Designing a minibinder against a family I36 peptidase inhibitor

A tyrosine on a strand, with proline-rich loops nearby, marked the site on the target, a family I36 peptidase inhibitor from Actinomycetes. The binder was a helical protein of 72 residues.

Target sequence: MQRRLTNLRARLPQALLLAMLGLLTSTGIASATTAPPAPDCQKGEFCVWGEESYGGAVRKFDLRTSNPEECIPLPEGFNGHSFVNRLSRDVTIYQSEECTTEGDFITYPGGGTYVPQGPFVIRALKIWD

Starting binder: MEEFLEKYGYYALDLDVEEARELIEKAKKNDELFEIYKSAKRIAKENPEDKELYNYGWSMALYQIKKILEAQ

Backbone model:
């Protein structure tokens, strides 16, 4: 019975260290089976998250509820940090909540663009025709 | 990988092909990171017509490798 306790103590630091270094599920299992689960963004959506790597709260946009070429501000207090464009349309992200070009802005192609770390804090977007 | 980098990598990762190759060379010194690279490569090879899986797989693998190396 002593062997199990000794092995457990000897392994805890390594297991914790490996888990902390590798992001929990993506490191040790990644090799053969690990495209990490795709973020929850359906075909026909543009999805933006409040944290990097598709973390935190998400806001989703599609052409059923959003008009093309109109500025879509994110809700008050929502700061976008990662996003996915699964629309068939280009999307411009903006630092300006009014979609002005005085702040940073970049246009991302449709068809499955996955951006785990946005280049600036996103406050608004436009979906193009 | 190179097709991904030419079309999406600058937008998604701020990496060109040469920068990605340098990142992979660094990752080869860490078995866990190199396995992340190899997994993305295998999945892309096994699913050649799934463009979104290809895009997601490479973006996530290179992002994870980049983040881990930057933390060290």
């Amino acid at each position: 019975m002593q062997r199990r306790l000794t092995n457990l103590r000897a392994r805890l630091p390594q297991a914790l260290l490996l888990a902390m270094l590798g992001l929990l599920t993506s490191t040790g299992i990644a090799s053969a089976t690990t495209a990490p689960p795709a973020p929850d963004c359906q075909k026909g959506e543009f999805c933006v998250w409040g944290e990097e790597s598709y973390g935190g709260a998400v806001r989703k946009f599609d052409l059923r509820t959003s008009n093309p070429e109109e500025c879509i501000p994110l809700p008050e207090g929502f700061n976008g940090h990662s996003f996915v464009n699964r629309l068939s349309r280009d999307v411009t992200i903006y630092q300006s909540e009014e979609c002005t070009t005085e702040g940073d802005f970049i246009t991302y192609p449709g068809g499955g663009t996955y951006v785990p770390q946005g280049p600036f804090v996103i406050r608004a977007l436009k979906i193009w025709d | 990988m190179e097709e991904f980098l030419e079309k999406y990598g600058y937008y998604a990762l701020d990496l060109d092909v040469e920068e990605a190759r340098e990142l992979i060379e660094k990752a080869k010194k860490n078995d866990e990171l190199f396995e992340i690279y190899k997994s993305a490569k295998r999945i892309a090879k096994e699913n050649p017509e799934d463009k979104e899986l290809y895009n997601y797989g490479w973006s996530m693998a290179l992002y994870q490798i980049k983040k881990i190396l930057e933390a060290q």

All structures and effects on binding described here were computed, and none was measured.

That tyrosine, target Tyr114, initially met Asn55 and Tyr56 on the binder's fourth helix. Salt bridges flanked them, joining binder Glu52 to target Arg86 and binder Lys67 to the target's own Glu52. Each design below altered the binder and was compared with its parent, the best design up to that point.

N55D, in the fourth helix, was predicted to be beneficial. Asn55 had hydrogen-bonded to the backbone of target Gly112 and rested against Tyr114, whereas aspartate touched both without that bond. The binder shifted, and its Asp50 gained a salt bridge to target Arg86, which may have outweighed the loss. This design became the parent.

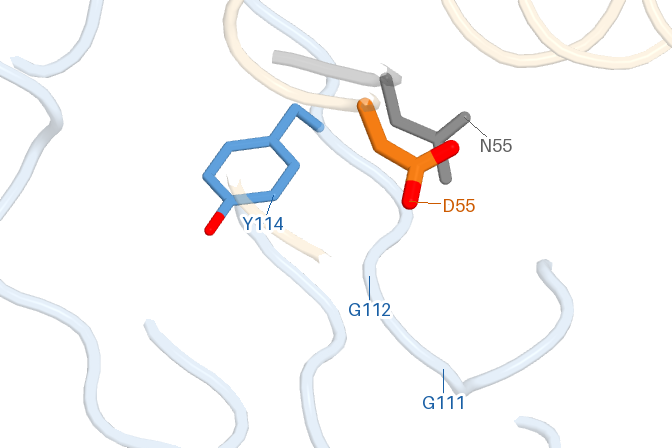
N55D, with the old side chain in gray, the new one in orange, and target Gly111, Gly112 and Tyr114 in blue. Only one of the repeated predictions is pictured each time, with dashes for its possible hydrogen bonds; a bond that most other predictions lack is treated as absent in the text.

L53K/M60V, in the same helix, underperformed badly in silico. Leu53 had grazed target Ala38 and Tyr114, while Met60 lay against target Pro36 and Tyr54. The variant could not be placed reliably on the target. Valine's shorter reach or lysine's charge could have been responsible.

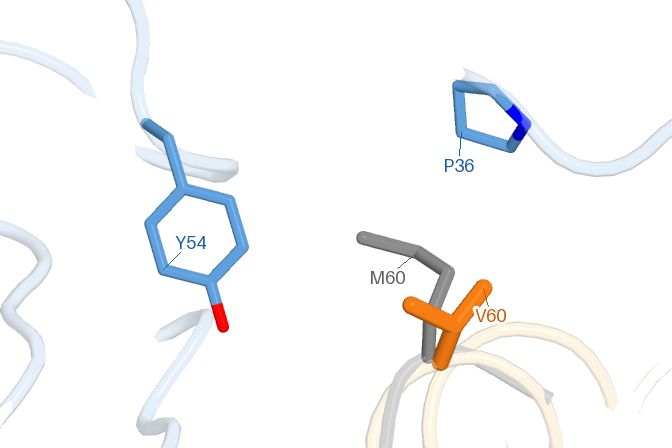
M60V overlaid on the parent's pose, beside target Pro36 and Tyr54.

With A12L/Y56I, the design was expected to be a much weaker binder. Ala12, in the first helix, had lightly touched target Tyr114, Val115 and Pro116. Binder Tyr56 had hydrogen-bonded to the backbone of target Pro36 and Pro37 and nestled among Pro37, Ala38, Pro39 and Tyr114. No dependable complex emerged, perhaps because leucine crowded the site or because isoleucine could not replace those bonds.

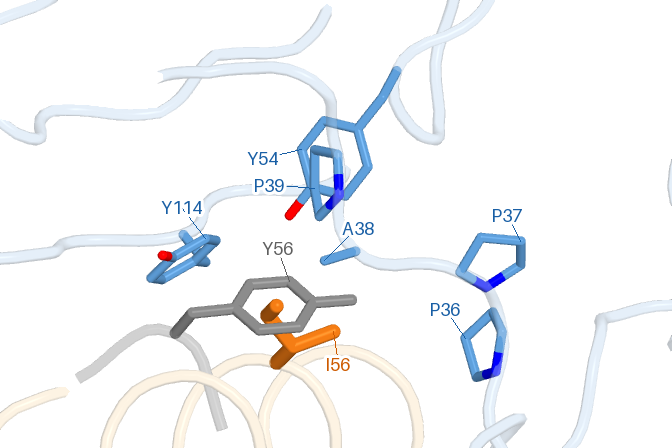
Y56I near target Pro36 to Pro39, Tyr54 and Tyr114.

A12P was predicted to be strongly deleterious. Alanine's light contact with target Tyr114 to Pro116 gave way to an uncertain binding mode. Proline restricts the backbone and lacks an amide hydrogen, so it may have distorted the end of the first helix.

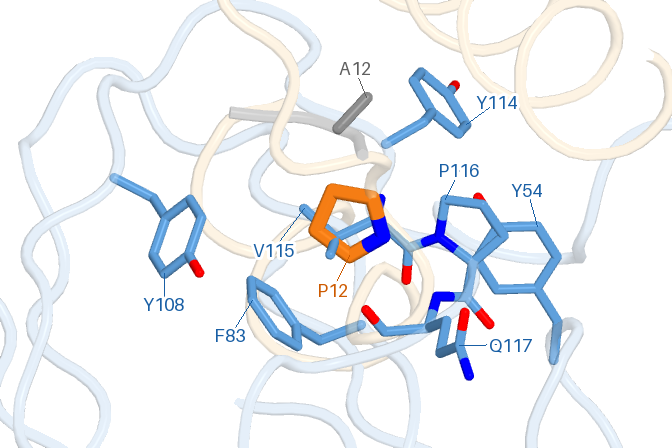
A12P overlaid on the parent's pose, with target residues including Tyr108 and Tyr114 to Gln117.

Y56M alone greatly underperformed the parent in silico. The model no longer settled on a trustworthy complex. Methionine is hydrophobic but offers neither a ring to lie against the target's prolines nor a hydroxyl for their backbone, suggesting that Tyr56 supplied more than nonpolar bulk.

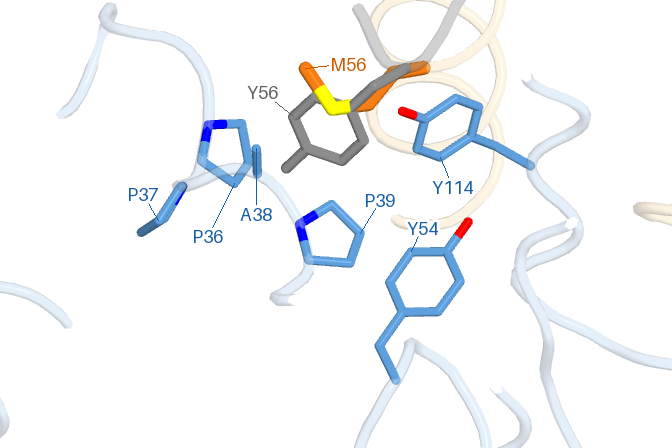
Y56M near target Pro36 to Pro39, Tyr54 and Tyr114.

Farther along the fourth helix, Q64L was predicted to be neutral. Glutamine and leucine each only brushed target Pro36, so there was probably little to gain or lose. The parent was retained.

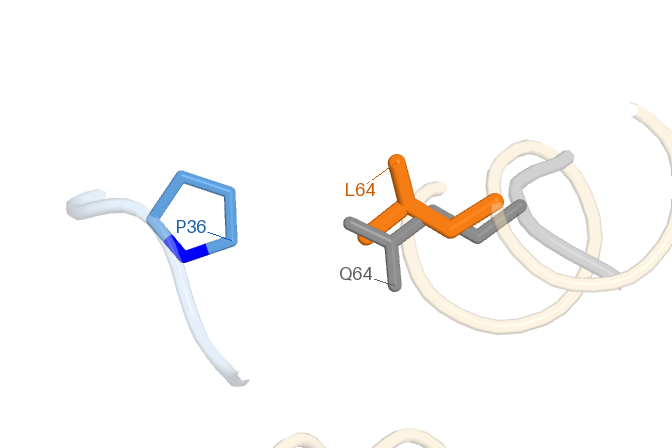
Q64L beside target Pro36.

D50K/M60E was expected to give a far weaker binder. The changes removed the loop aspartate that paired with target Arg86 and the methionine that met target Pro36 and Tyr54, and no reliable arrangement remained. Lysine might have repelled the arginine, and glutamate would be costly to bury against nonpolar rings.

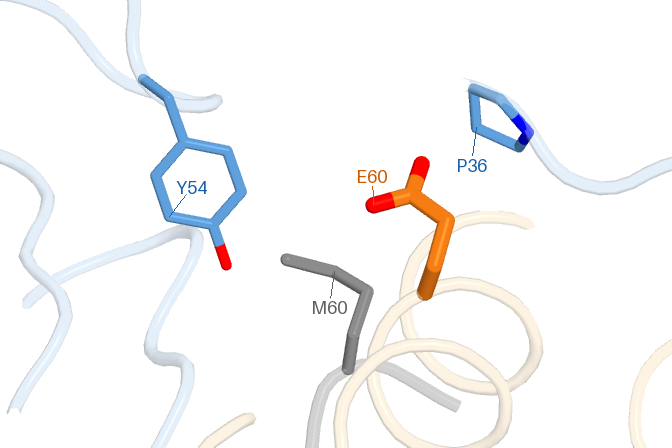
M60E beside target Pro36 and Tyr54.

E52N/K67F, at opposite ends of the fourth helix, underperformed severely in silico. Binder Glu52 had paired with target Arg86, touched Gly111 and hydrogen-bonded to the Gly112 backbone, while binder Lys67 had paired with target Glu52. The variant's placement was uncertain, plausibly because neither new side chain could form a salt bridge.

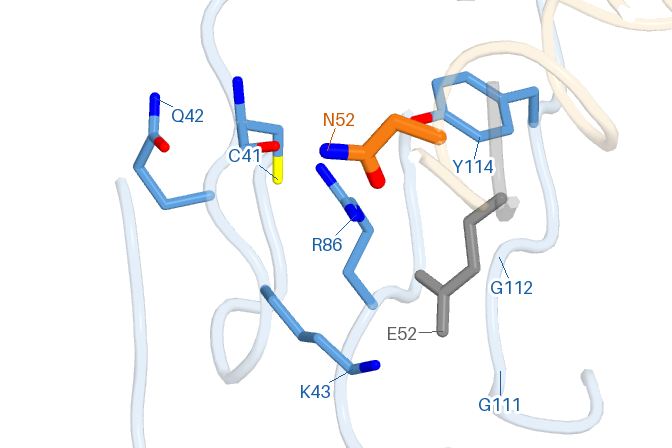
E52N overlaid on the parent's pose, with target residues including Arg86, Gly111, Gly112 and Tyr114.

For S59M, the prediction was strongly deleterious. Ser59, midway along the fourth helix, had sat against target Tyr114, and methionine yielded no credible complex. The longer side chain probably lacked room.

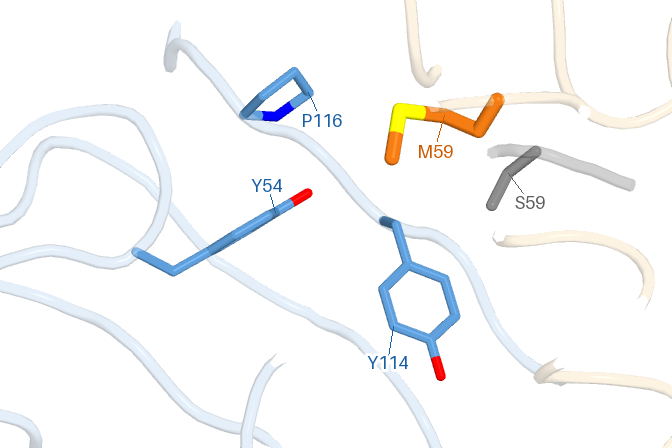
S59M among target Tyr54, Tyr114 and Pro116.

D14G, in the loop after the first helix, outperformed the parent in silico. Neither residue made a lasting contact with the target. The binder moved, losing its Asp50 salt bridge and the packing of its Glu52 against target Arg86 and Gly111. These contacts did not explain the gain, although glycine may have let the loop relax. The change was carried forward.

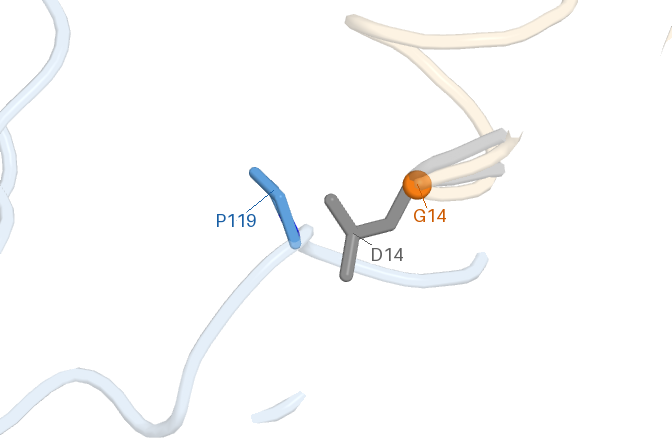
D14G near target Pro119, with the earlier binder overlaid on the new pose.

E2D/D55N was expected to be a much weaker binder. Position 2, in the first helix, stayed clear of the target. In a shifted complex, the restored Asn55 regained its hydrogen bond to the target Gly112 backbone but lost aspartate's packing against Tyr114.

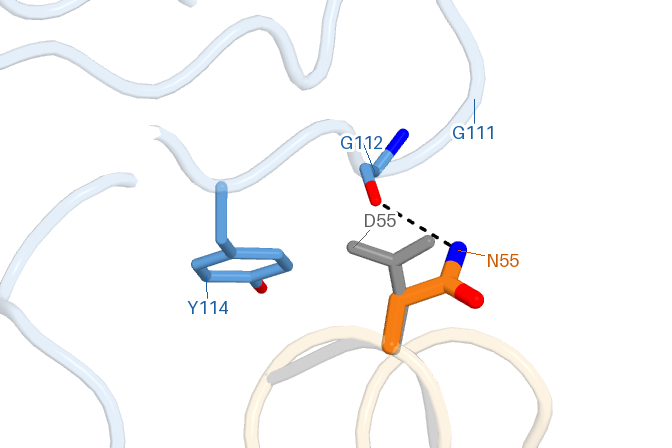
D55N near target Gly111, Gly112 and Tyr114, with the parent overlaid on the new pose.

D55N/Q64L also underperformed by a wide margin in silico. Position 55 again traded target Tyr114 for the Gly112 backbone, and as the binder shifted, position 64 went from skimming target Ala32 and Pro36 to skimming Leu16 and Leu24. The reversion shared by these two designs was the likeliest cause, though neither isolated it.

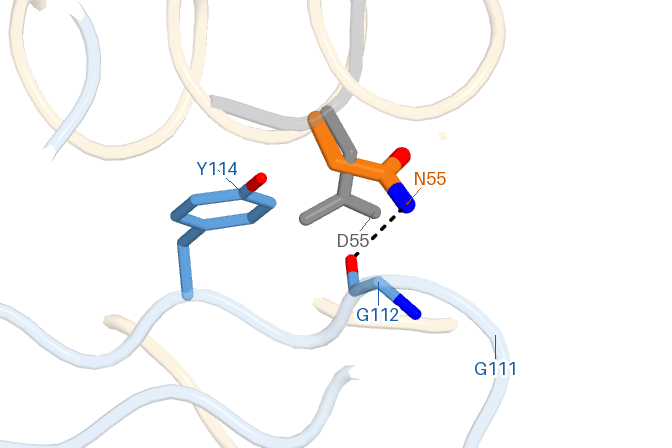
D55N from the D55N/Q64L design, near target Gly111, Gly112 and Tyr114, with the parent overlaid.

E22K, in the second helix, was predicted to be highly deleterious. Neither side chain engaged the target, although the pose changed and binder Glu52 again packed against target Arg86. The contacts left this result unexplained.

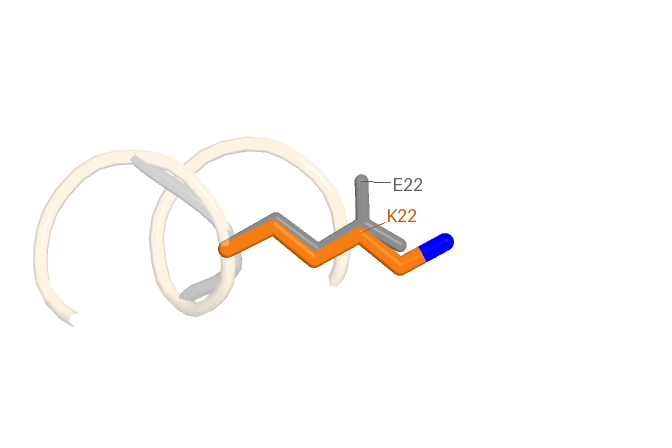
E22K with the parent overlaid on the new pose and no target residue close enough to draw.

Y54Q/G57S, in the fourth helix, was expected to be a stronger binder. Binder position 54 had no consistent target contact before or after, while the new Ser57 just reached target Leu16. The binder resettled, bringing its Asp55 against target Thr113. That adjustment may have helped, but neither change could be credited alone. Both were kept.

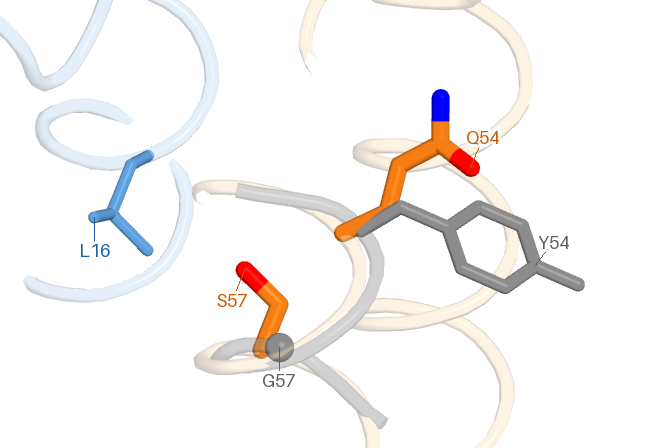
Y54Q/G57S and target Leu16, with the earlier binder overlaid on the new pose.

E2D/D16S outperformed that parent in silico. Neither position, in the first helix and the following loop, held a target contact in either design, so the interface offered no explanation. Both changes passed into the new parent.

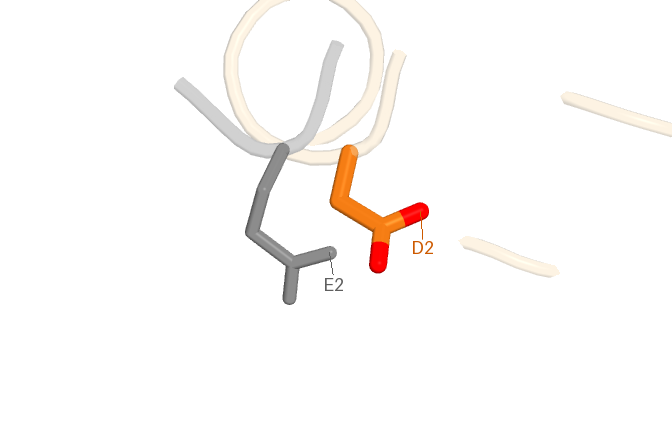
E2D, with no target residue close enough to draw.

E52G was predicted to be deleterious. Binder Glu52 had formed a salt bridge with target Arg86, packed against Gly112 and Tyr114, and hydrogen-bonded to Tyr114. Glycine scarcely reached Arg86 and Tyr114, and in the shifted pose binder Tyr10 lost target Pro119. The glutamate probably helped to position the whole binder, and it was retained.

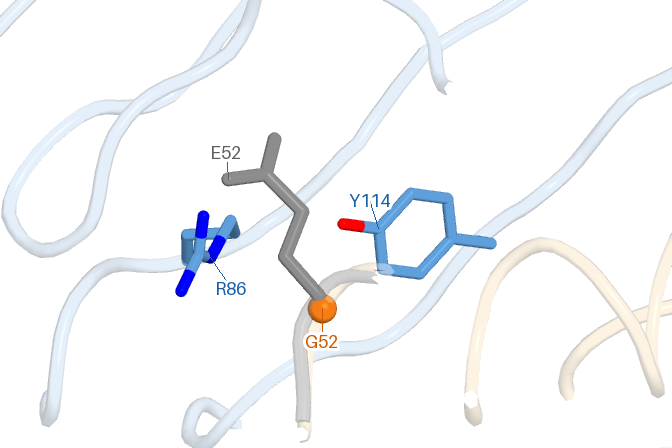
E52G near target Arg86 and Tyr114, with the parent overlaid on the new pose.

The best design therefore carried E2D/D14G/D16S/Y54Q/N55D/G57S. It was expected to be a far stronger binder than the starting design, and its interface was modelled with confidence.

Final binder: MDEFLEKYGYYALGLSVEEARELIEKAKKNDELFEIYKSAKRIAKENPEDKELQDYSWSMALYQIKKILEAQ

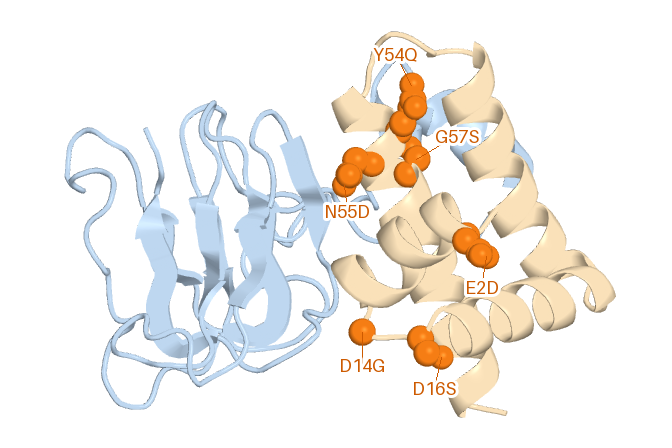
The final complex, with the target in pale blue, the binder in pale orange and side chains that differ from the start as orange spheres.

The predictions favored a binder whose fourth helix carried much of the interface. Around target Tyr114, that meant glutamate at 52, also reaching target Arg86, aspartate rather than asparagine at 55, and a small residue such as serine at 59. Tyrosine at 56 suited the target's proline-rich loop, and methionine at 60 suited target Pro36 and Tyr54. Binder Tyr63 and Lys67 gave target Glu52 a hydrogen bond and an opposite charge, and binder Lys66 bonded to target Gln117, although none of these, nor Met60, was changed alone.

On the first helix, the favored design set Tyr10 and Tyr11 against target Ile106, with Tyr11 also meeting target Tyr108, and bonded the backbone of Ala12 and Leu13 to that of target Gln117. The predictions argued against proline at 12, losing the tyrosine at 56, adding bulk at 59, removing the side chain at 52, and reversing the charge at 22. Several gains came from positions with little or no target contact, so the predictions also favored exploring those while preserving the central contacts.